Minibinder edits against a Pirellulaceae carboxypeptidase regulatory-like domain-containing protein

The starting design is a 68-residue, three-helix minibinder that rests mainly on its second helix. Its target is a carboxypeptidase regulatory-like domain-containing protein from Pirellulaceae, possibly represented by just one domain. Every structure and effect on binding here comes from computer prediction, not measurement.

Target: MTQKTYTSKRSAFLFSAIACLSTFSLGCSDAPSVGTVEGTVSLNGKPYDDAAVMFLDSTTGQAAGTDIGDGGQFALKDPIPTGTYNVYLAPRTVPMEEGSPEAVKIDESVPEKYWNETTTDIQAVVSEGENSVTIELMKS

Starting design: SEEEALRAAYRSLEKYSTFYLGAILRWFRFKLREALRDPRATERRKRRLRRIVEYLERLIARREAAAQ

The two are predicted to dock like this:
Amino acid sequence: MTQKTYTSKRSAFLFSAIACLSTFSLGCSDAPSVGTVEGTVSLNGKPYDDAAVMFLDSTTGQAAGTDIGDGGQFALKDPIPTGTYNVYLAPRTVPMEEGSPEAVKIDESVPEKYWNETTTDIQAVVSEGENSVTIELMKS
Amino acid sequence: SEEEALRAAYRSLEKYSTFYLGAILRWFRFKLREALRDPRATERRKRRLRRIVEYLERLIARREAAAQ
């Protein structure tokens, strides 16, 4: 009693639908890996706070920076993408909202190379998670 | 006065080499960008940062023209 001839082609189309599902691989874009950065800045072994510190990844253009606080300590407010960053100084500014322009100070006794991302020889590697960086500025 | 303090501060920038002026300009551009994103930043702070950036751009341009 098996004279059921399957002239219906609907079952073949179901297998075609399954093949389309195989093209929906899990192609989720992962969030970029990030790390928090904190650390210290010293000049000739003494805490240095007469500047801001800047981090620049020259391959991506990613930049971050913050003022250096008491004891030469700093912490970036936000995590930054993992990578290798050039570390350099920016001028310390005094907030003068009471009508004076921002005063800037560059301590020219600090070697000139530390004041630009293209001349600094200090690098920091930022890994996923927490990063503690020691930045030692040295006069040759 | 406020105008005299502004002029004195701008004149103090002129003592720096073009190399250091570039560092200062890049720093103020960064601060301006942060202030524009920060809803707590005052309009006065944003305006002041803009003026400093413009002054530095003109000063560097004048120096580069004079070096030709």
């Amino acid at each position: 009693m098996t004279q059921k001839t399957y002239t219906s082609k609907r079952s073949a189309f179901l297998f075609s639908a399954i093949a389309c599902l195989s093209t929906f691989s899990l192609g989720c874009s992962d969030a970029p890996s990030v790390g928090t950065v904190e650390g210290t800045v010293s000049l000739n072994g003494k805490p240095y706070d007469d500047a801001a510190v800047m981090f620049l990844d020259s391959t991506t253009g990613q930049a971050a920076g913050t003022d250096i606080g008491d004891g030469g300590q700093f912490a970036l407010k936000d995590p930054i993408p993992t990578g290798t960053y050039n570390v350099y100084l920016a001028p310390r500014t005094v907030p003068m909202e009471e009508g004076s322009p921002e005063a800037v100070k560059i301590d020219e006794s600090v070697p000139e190379k530390y004041w630009n991302e293209t001349t600094t020889d200090i690098q920091a590697v930022v890994s996923e998670g927490e990063n503690s960086v020691t930045i030692e500025l040295m006069k040759s | 006065s406020e105008e005299e303090a502004l002029r004195a501060a701008y004149r103090s920038l002129e003592k720096y080499s073009t190399f250091y002026l570039g560092a200062i300009l890049r720093w103020f551009r960064f601060k301006l960008r942060e202030a524009l994103r920060d809803p707590r930043a005052t309009e006065r702070r944003k305006r002041r940062l803009r003026r400093i950036v413009e002054y530095l751009e003109r000063l560097i341009a004048r120096r580069e023209a004079a070096a030709q």

The binder's Trp27 and Phe30 lie on the target's strands around Met54. Its Tyr16, Ile24 and Phe28 follow a target loop from Glu102 to Ile106, while Phe19 and Tyr20 reach a helical patch at the target's Glu112. Edits always name binder residues, and each mutant is built from and compared with the current lead, initially this design.

The first mutant is Phe30Ile, in helix 2, where the ring covers the target's Met54, Ala64 and Gly65. Predicted affinity declines from the current lead. The mutant has no reliable placement, perhaps because a flat ring suits this shallow strand surface better than a branched side chain.

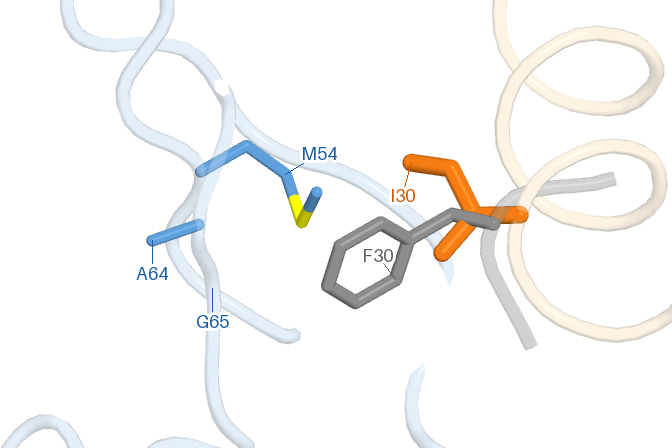
Phe30Ile beside the target's Met54, Ala64 and Gly65, with the old side chain gray, the new one orange and target residues blue. Here and below, any dashes link polar atoms that lie close in one sampled model; the text counts only contacts that most of the models share.

The next mutant combines Ala5Lys, Tyr16Phe, Phe30Asn and Arg48Tyr. Ala5 touches the target's Pro101, Tyr16 its Ile106 and Phe30 its strands, while Arg48 lies against its Gly99 and Pro101 and hydrogen-bonds to its Ser100 backbone. Swapped into the current lead, these edits severely impair predicted binding. No dependable pose emerges. Losing the ring at 30 may contribute, but the blame cannot be divided.

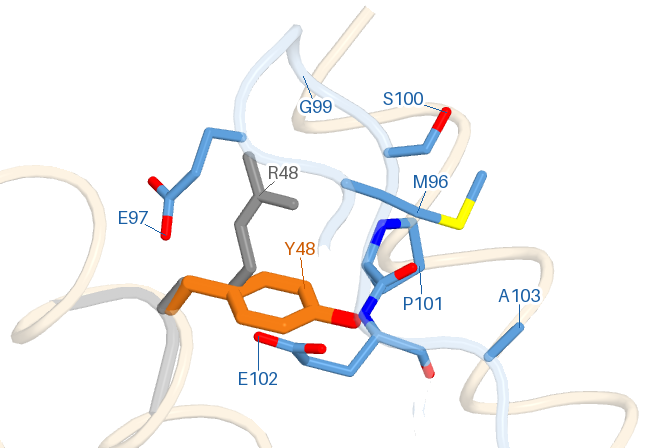
Arg48Tyr, overlaid on the earlier pose, near the target's Gly99, Ser100 and Pro101.

Tyr16Lys, Phe19His, Tyr20His and Arg48Met come together. Besides the loop contacts of Tyr16 and Arg48, they involve Phe19, against the target's Glu112, Asn116 and Thr119, and Tyr20, against its Ile106, Glu108, Glu112 and Trp115. Judged against the current lead, the set confers diminished predicted binding. The pose is uncertain, possibly because neighboring aromatic positions all become more polar.

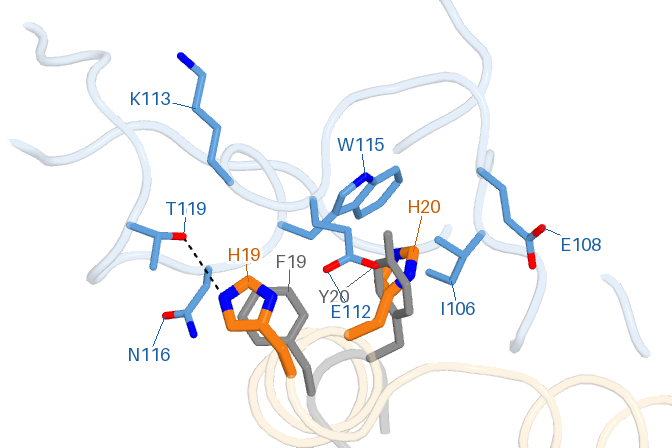
Phe19His and Tyr20His near the target's Ile106, Glu112, Trp115 and Asn116.

Tyr20His is then tried alone, on the helix 2 ring between the target's Ile106 and Trp115. Modelled engagement of the target wanes. This edit is enough to leave the pose unsettled, probably because histidine is too small and polar to cover those hydrophobic side chains.

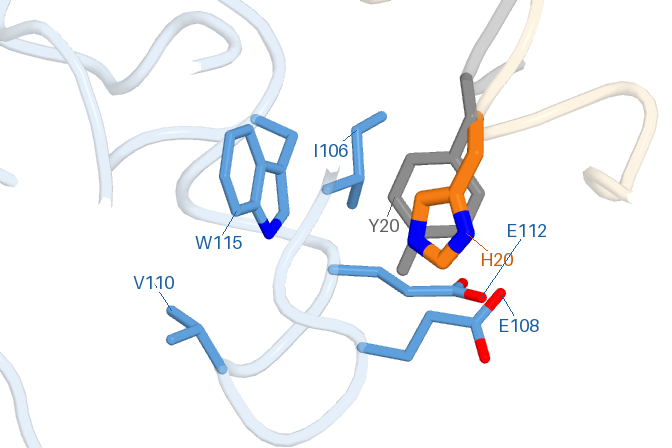
Tyr20His among the target's Ile106, Glu108, Glu112 and Trp115.

Tyr16Leu changes the binder loop residue resting on the target's Ile106. Binding after this edit is predicted to be reduced. The mutant cannot be placed with confidence, which suggests that hydrophobicity alone does not replace tyrosine's ring or hydroxyl.

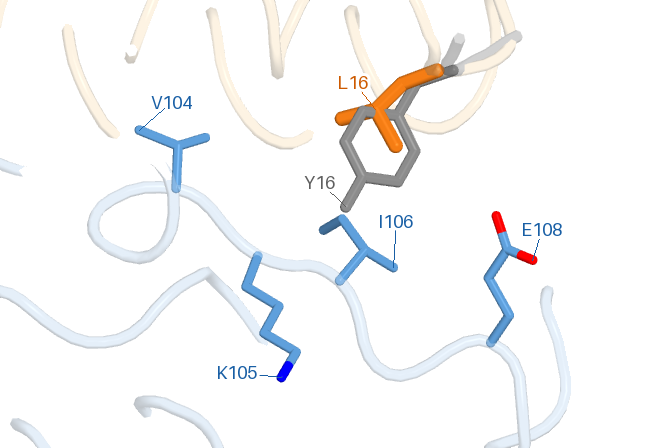
Tyr16Leu near the target's Val104, Ile106 and Glu108.

Arg44 in helix 3 only grazes the target's Glu98 and Gly99. If Arg44Lys is introduced, the predicted verdict is essentially no change, and the current lead stays. Lysine still brushes Gly99, and keeping the charge at so peripheral a position probably disturbs little.

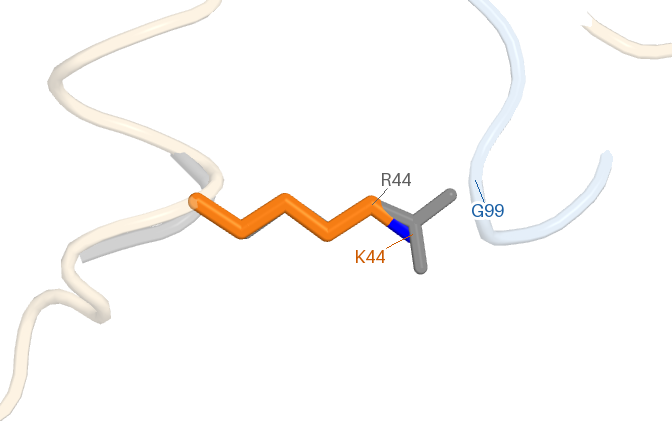
Arg44Lys near the target's Gly99, with the old binder overlaid on the new pose.

Leu21Ala alters a helix 2 residue with no consistent target contact. Predicted affinity falls far below the current lead's. No trustworthy pose remains, and target contacts do not explain why. Leu21 may support the binder's own fold.

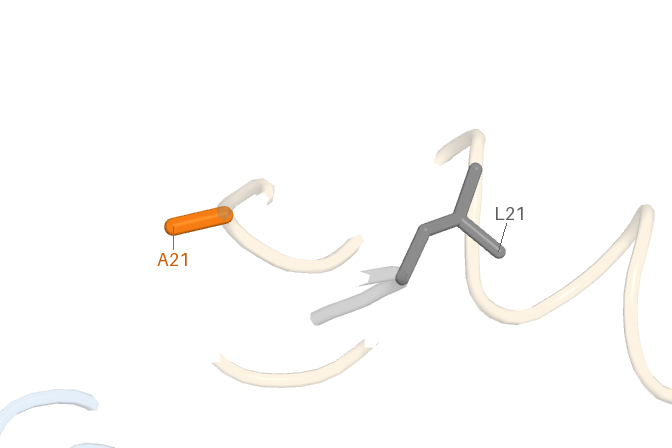
Leu21Ala overlaid on the earlier pose, with no target residue near enough to draw.

Ile24Lys changes the helix 2 residue lying against the target's Val104 and Ile106. In the current lead, this swap impairs predicted binding. The placement becomes unreliable, plausibly because a charge is costly to bury against these nonpolar side chains.

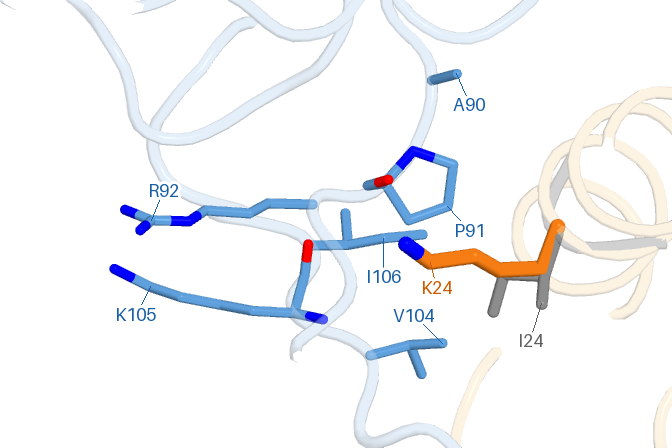
Ile24Lys, overlaid on the earlier pose, near the target's Pro91, Val104 and Ile106.

Tyr20Trp returns to the ring touching the target's Ile106, Glu108, Glu112 and Trp115. Against the current lead, it confers improved predicted binding and is carried forward. Tryptophan keeps Ile106, Glu108 and Trp115, though not Glu112, and the binder's Arg26 gains packing against the target's Asn116. The broader ring probably fills this site better than tyrosine or histidine.

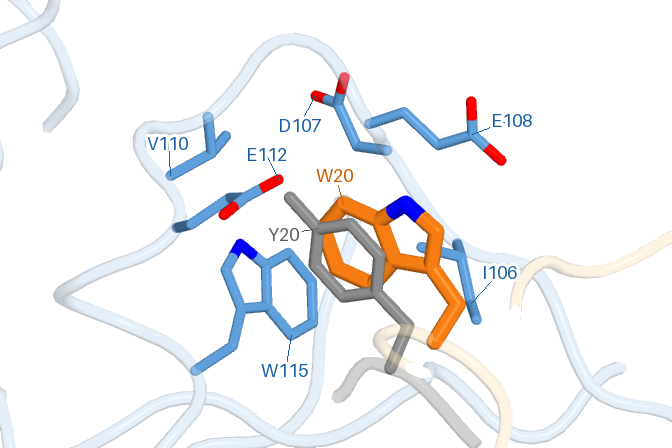
Tyr20Trp among the target's Ile106, Glu108, Glu112 and Trp115.

Leu13Phe changes a helix 1 residue that just reaches the target's Val104. Modelled engagement intensifies, and this mutant becomes the current lead. Phenylalanine settles against Val104, while the binder's Tyr16 picks up the target's Glu108 and Trp20 regains its Glu112. The added packing seems to outweigh losing binder Ala9's contact with target Pro101 and binder Arg45's salt bridge to target Glu102.

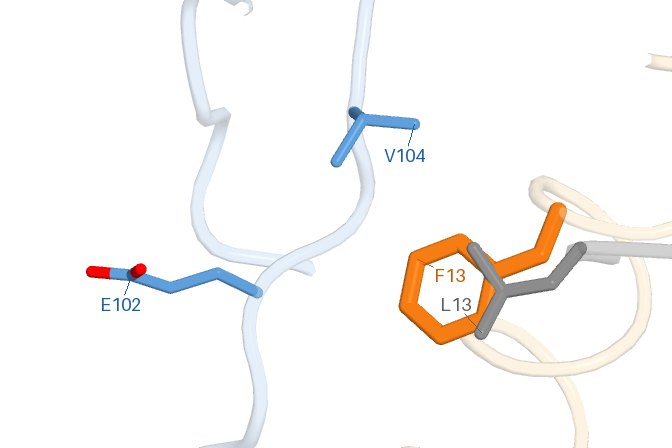
Leu13Phe beside the target's Glu102 and Val104.

Ile24Phe revisits the side chain on the target's Val104 and Ile106. Predicted binding is reduced. The ring keeps those contacts and, like the binder's Ala23, now reaches the target's Pro91, but the pose shifts. The binder's Trp27 loses its hydrogen bond to the Pro91 backbone, and Tyr16 and Trp20 give up their recent gains. With lysine also disfavored, the site appears to suit a compact hydrophobe.

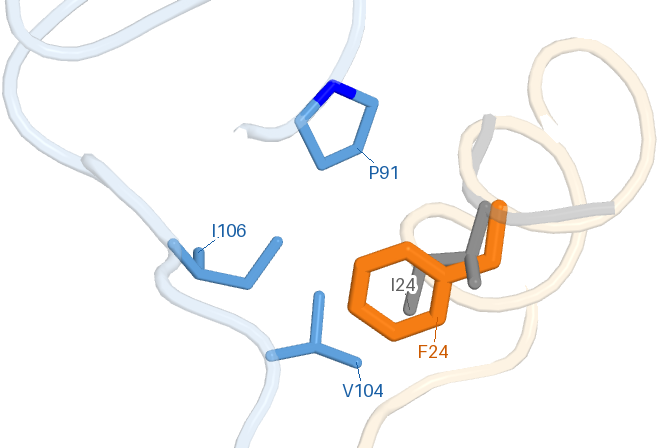
Ile24Phe against the target's Pro91, Val104 and Ile106.

Another mutant combines Tyr10Leu, Arg26Pro, Phe28Tyr and Pro39Arg. Tyr10 in helix 1 and Pro39 in a loop make no lasting target contact. In helix 2, Arg26 now hydrogen-bonds to the target's Trp115 backbone and touches its Asn116, while Phe28 lies on its Glu102 and Val104. With these edits the predicted verdict is improvement, and all four enter the current lead.

The pose shifts. Tyr28 rests on the target's Thr93 and Glu102 and hydrogen-bonds to the latter, Pro26 only skims its Met54 and Tyr88, and Leu10 and Arg39 still make no steady contact. The binder's Tyr16 gains a hydrogen bond to the target's Val104 backbone, and Trp20 and Ala23 meet its Pro91. Phe13 leaves Val104, Tyr16 leaves Glu108 and Trp20 leaves Glu112. The new hydroxyl and the reseating could both help, but no edit is isolated.

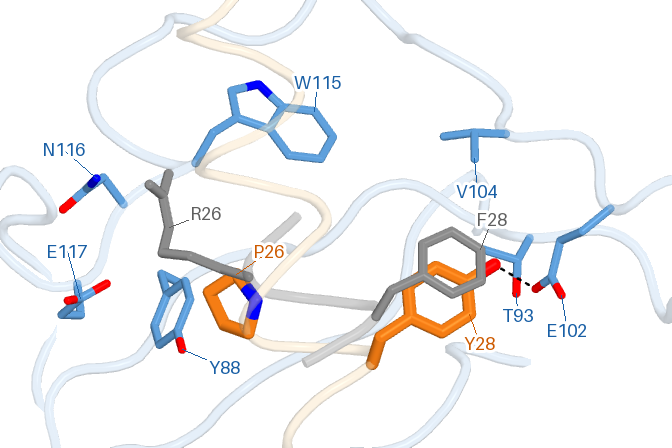
Phe28Tyr and Arg26Pro near the target's Tyr88, Thr93, Glu102 and Trp115.

Phe19Ser changes the helix 2 ring now covering the target's Glu112 and Trp115. Predicted affinity drops sharply from the current lead. The model finds no convincing pose, probably because serine supplies almost none of the ring's packing surface.

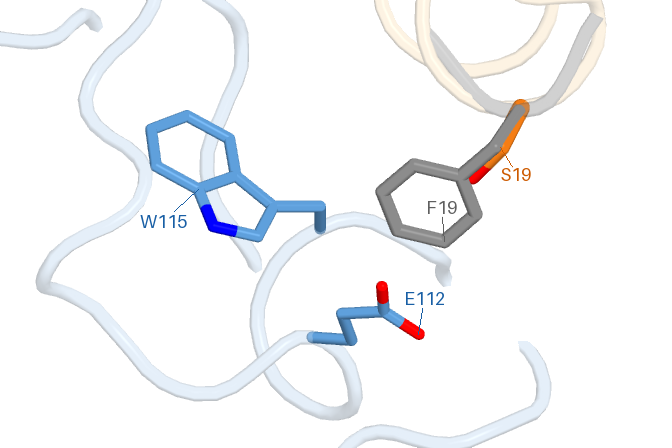
Phe19Ser, overlaid on the earlier pose, beside the target's Glu112 and Trp115.

Trp20Tyr restores the original residue where tryptophan touches the target's Pro91, Ile106, Glu108 and Trp115. Swapped into the current lead, it greatly impairs predicted binding. Tyrosine keeps Ile106 and Trp115 and adds Glu112, but misses Pro91 and Glu108. The binder's Ala23 also leaves Pro91, and Tyr28 loses its Thr93 contact and Glu102 hydrogen bond. New contacts from binder Phe13 to target Val104 and binder Phe19 to target Asn116 do not compensate, suggesting that this pose depends on the larger ring.

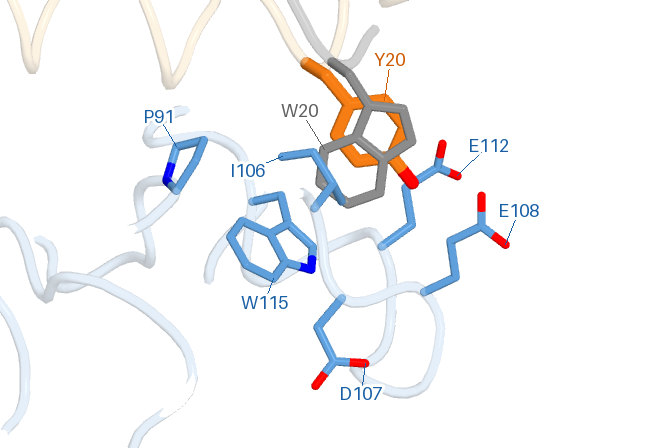
Trp20Tyr among the target's Pro91, Ile106, Glu108 and Trp115.

Ser12Tyr, Ala23Phe, Trp27Gln and Phe30Trp are tried together. Ser12 grazes the target's Glu102 and Ala23 meets its Pro91. Trp27 spans its Ala52, Met54, Gly65, Thr66 and Ala90, and Phe30 its Ala63 to Gly65. Compared with the current lead, the set confers much weaker predicted binding. The pose is unresolved. Crowding at 23 and lost aromatic surface at 27 are plausible but unseparated causes.

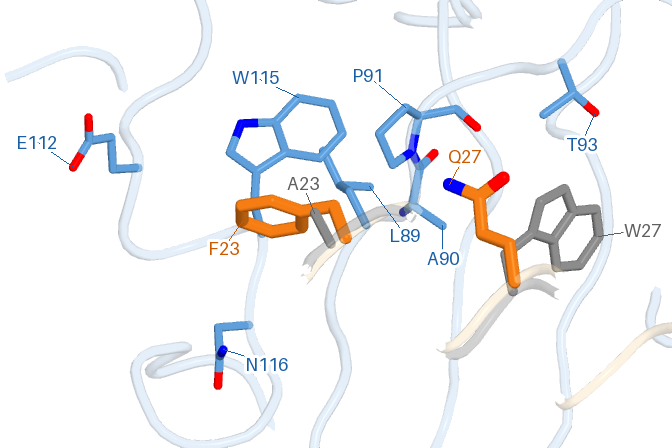
Trp27Gln and Ala23Phe, overlaid on the earlier pose, near the target's Ala90, Pro91 and Trp115.

Ala23Gly removes the helix 2 methyl group resting on the target's Pro91. Modelled engagement wanes steeply. The pose shifts, leaving glycine in faint contact with the target's Tyr88, Trp115 and Asn116. The binder's Phe19 gains the target's Asn116 and Thr119, but Trp20 loses its Pro91 and Glu108 contacts, and Tyr28 its Glu102 hydrogen bond. The methyl may set the helix's position, and glycine may also loosen the helix.

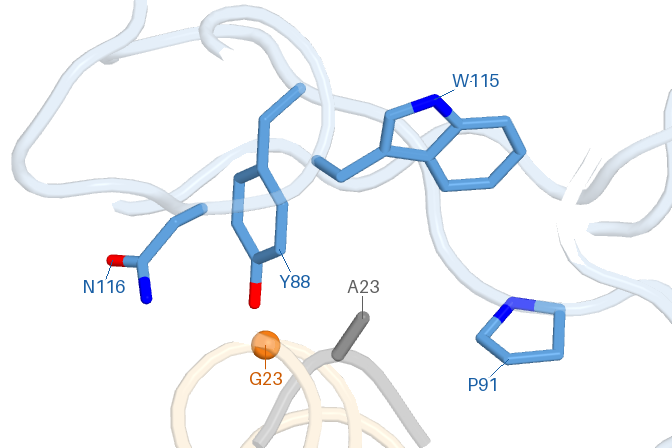
Ala23Gly near the target's Tyr88, Pro91, Trp115 and Asn116.

Trp20Tyr is also combined with Trp27Phe, Glu34Gln and Arg48Val. Trp20 bridges the target's Pro91 and Trp115, Trp27 covers its strands, Glu34 sits near its like-charged Asp78, and Arg48 touches its Met96. Predicted binding is greatly reduced, and no secure pose is found. Trp20Tyr alone is already very costly, so any benefit from removing the charge at 34 cannot be judged.

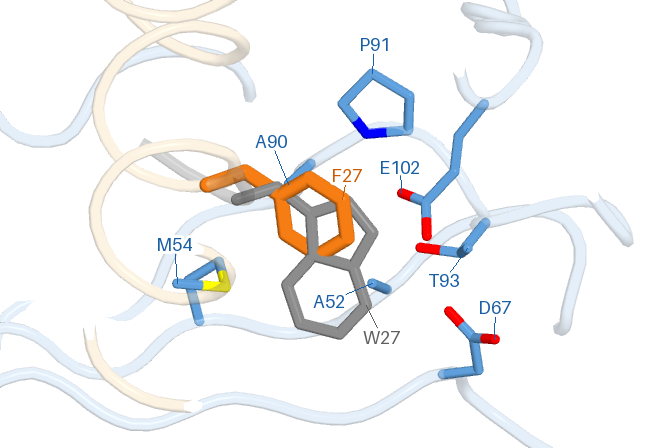
Trp27Phe near the target's Ala52, Met54, Ala90 and Pro91.

The best design overall carries Tyr10Leu, Leu13Phe, Tyr20Trp, Arg26Pro, Phe28Tyr and Pro39Arg. It is predicted to bind far better than the starting design, with a confidently modelled interface.

Final design: SEEEALRAALRSFEKYSTFWLGAILPWYRFKLREALRDRRATERRKRRLRRIVEYLERLIARREAAAQ

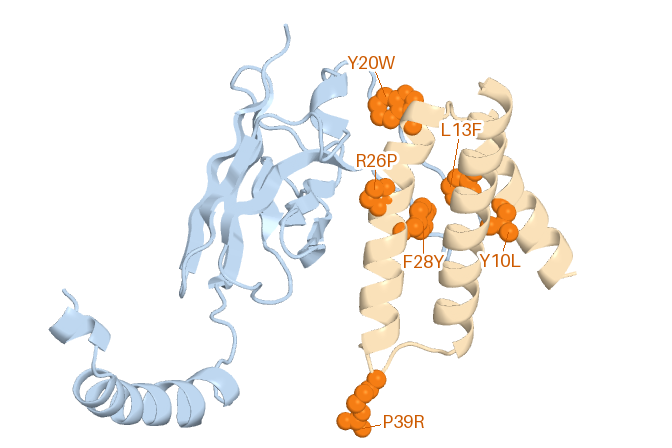
The final complex, with the target pale blue, the binder pale orange and side chains that differ from the start as orange spheres.

For this target, the predictions favor an aromatic face on helix 2 with smaller hydrophobes between the rings. The binder does best with tryptophan at 20, spanning the target's Pro91, Ile106 and Trp115, and phenylalanine at 19 against its helical patch. Alanine at 23 and isoleucine at 24 suit the surface around the target's Pro91 and Val104, with tyrosine at 16 alongside. Phe30 and Trp27 cover the target's strands, though Trp27 is never edited alone.

At the polar edge, the binder's Tyr28 and Lys31 both engage the target's Thr93 and Glu102, but their individual value is untested. Phe13 helps when introduced, although its packing on the target's Val104 is absent from the final pose. The predictions argue against smaller side chains at binder positions 16, 19, 20, 23 and 30, against positive charge or extra bulk at 24, and against trimming Leu21 merely because it makes no steady contact with the target.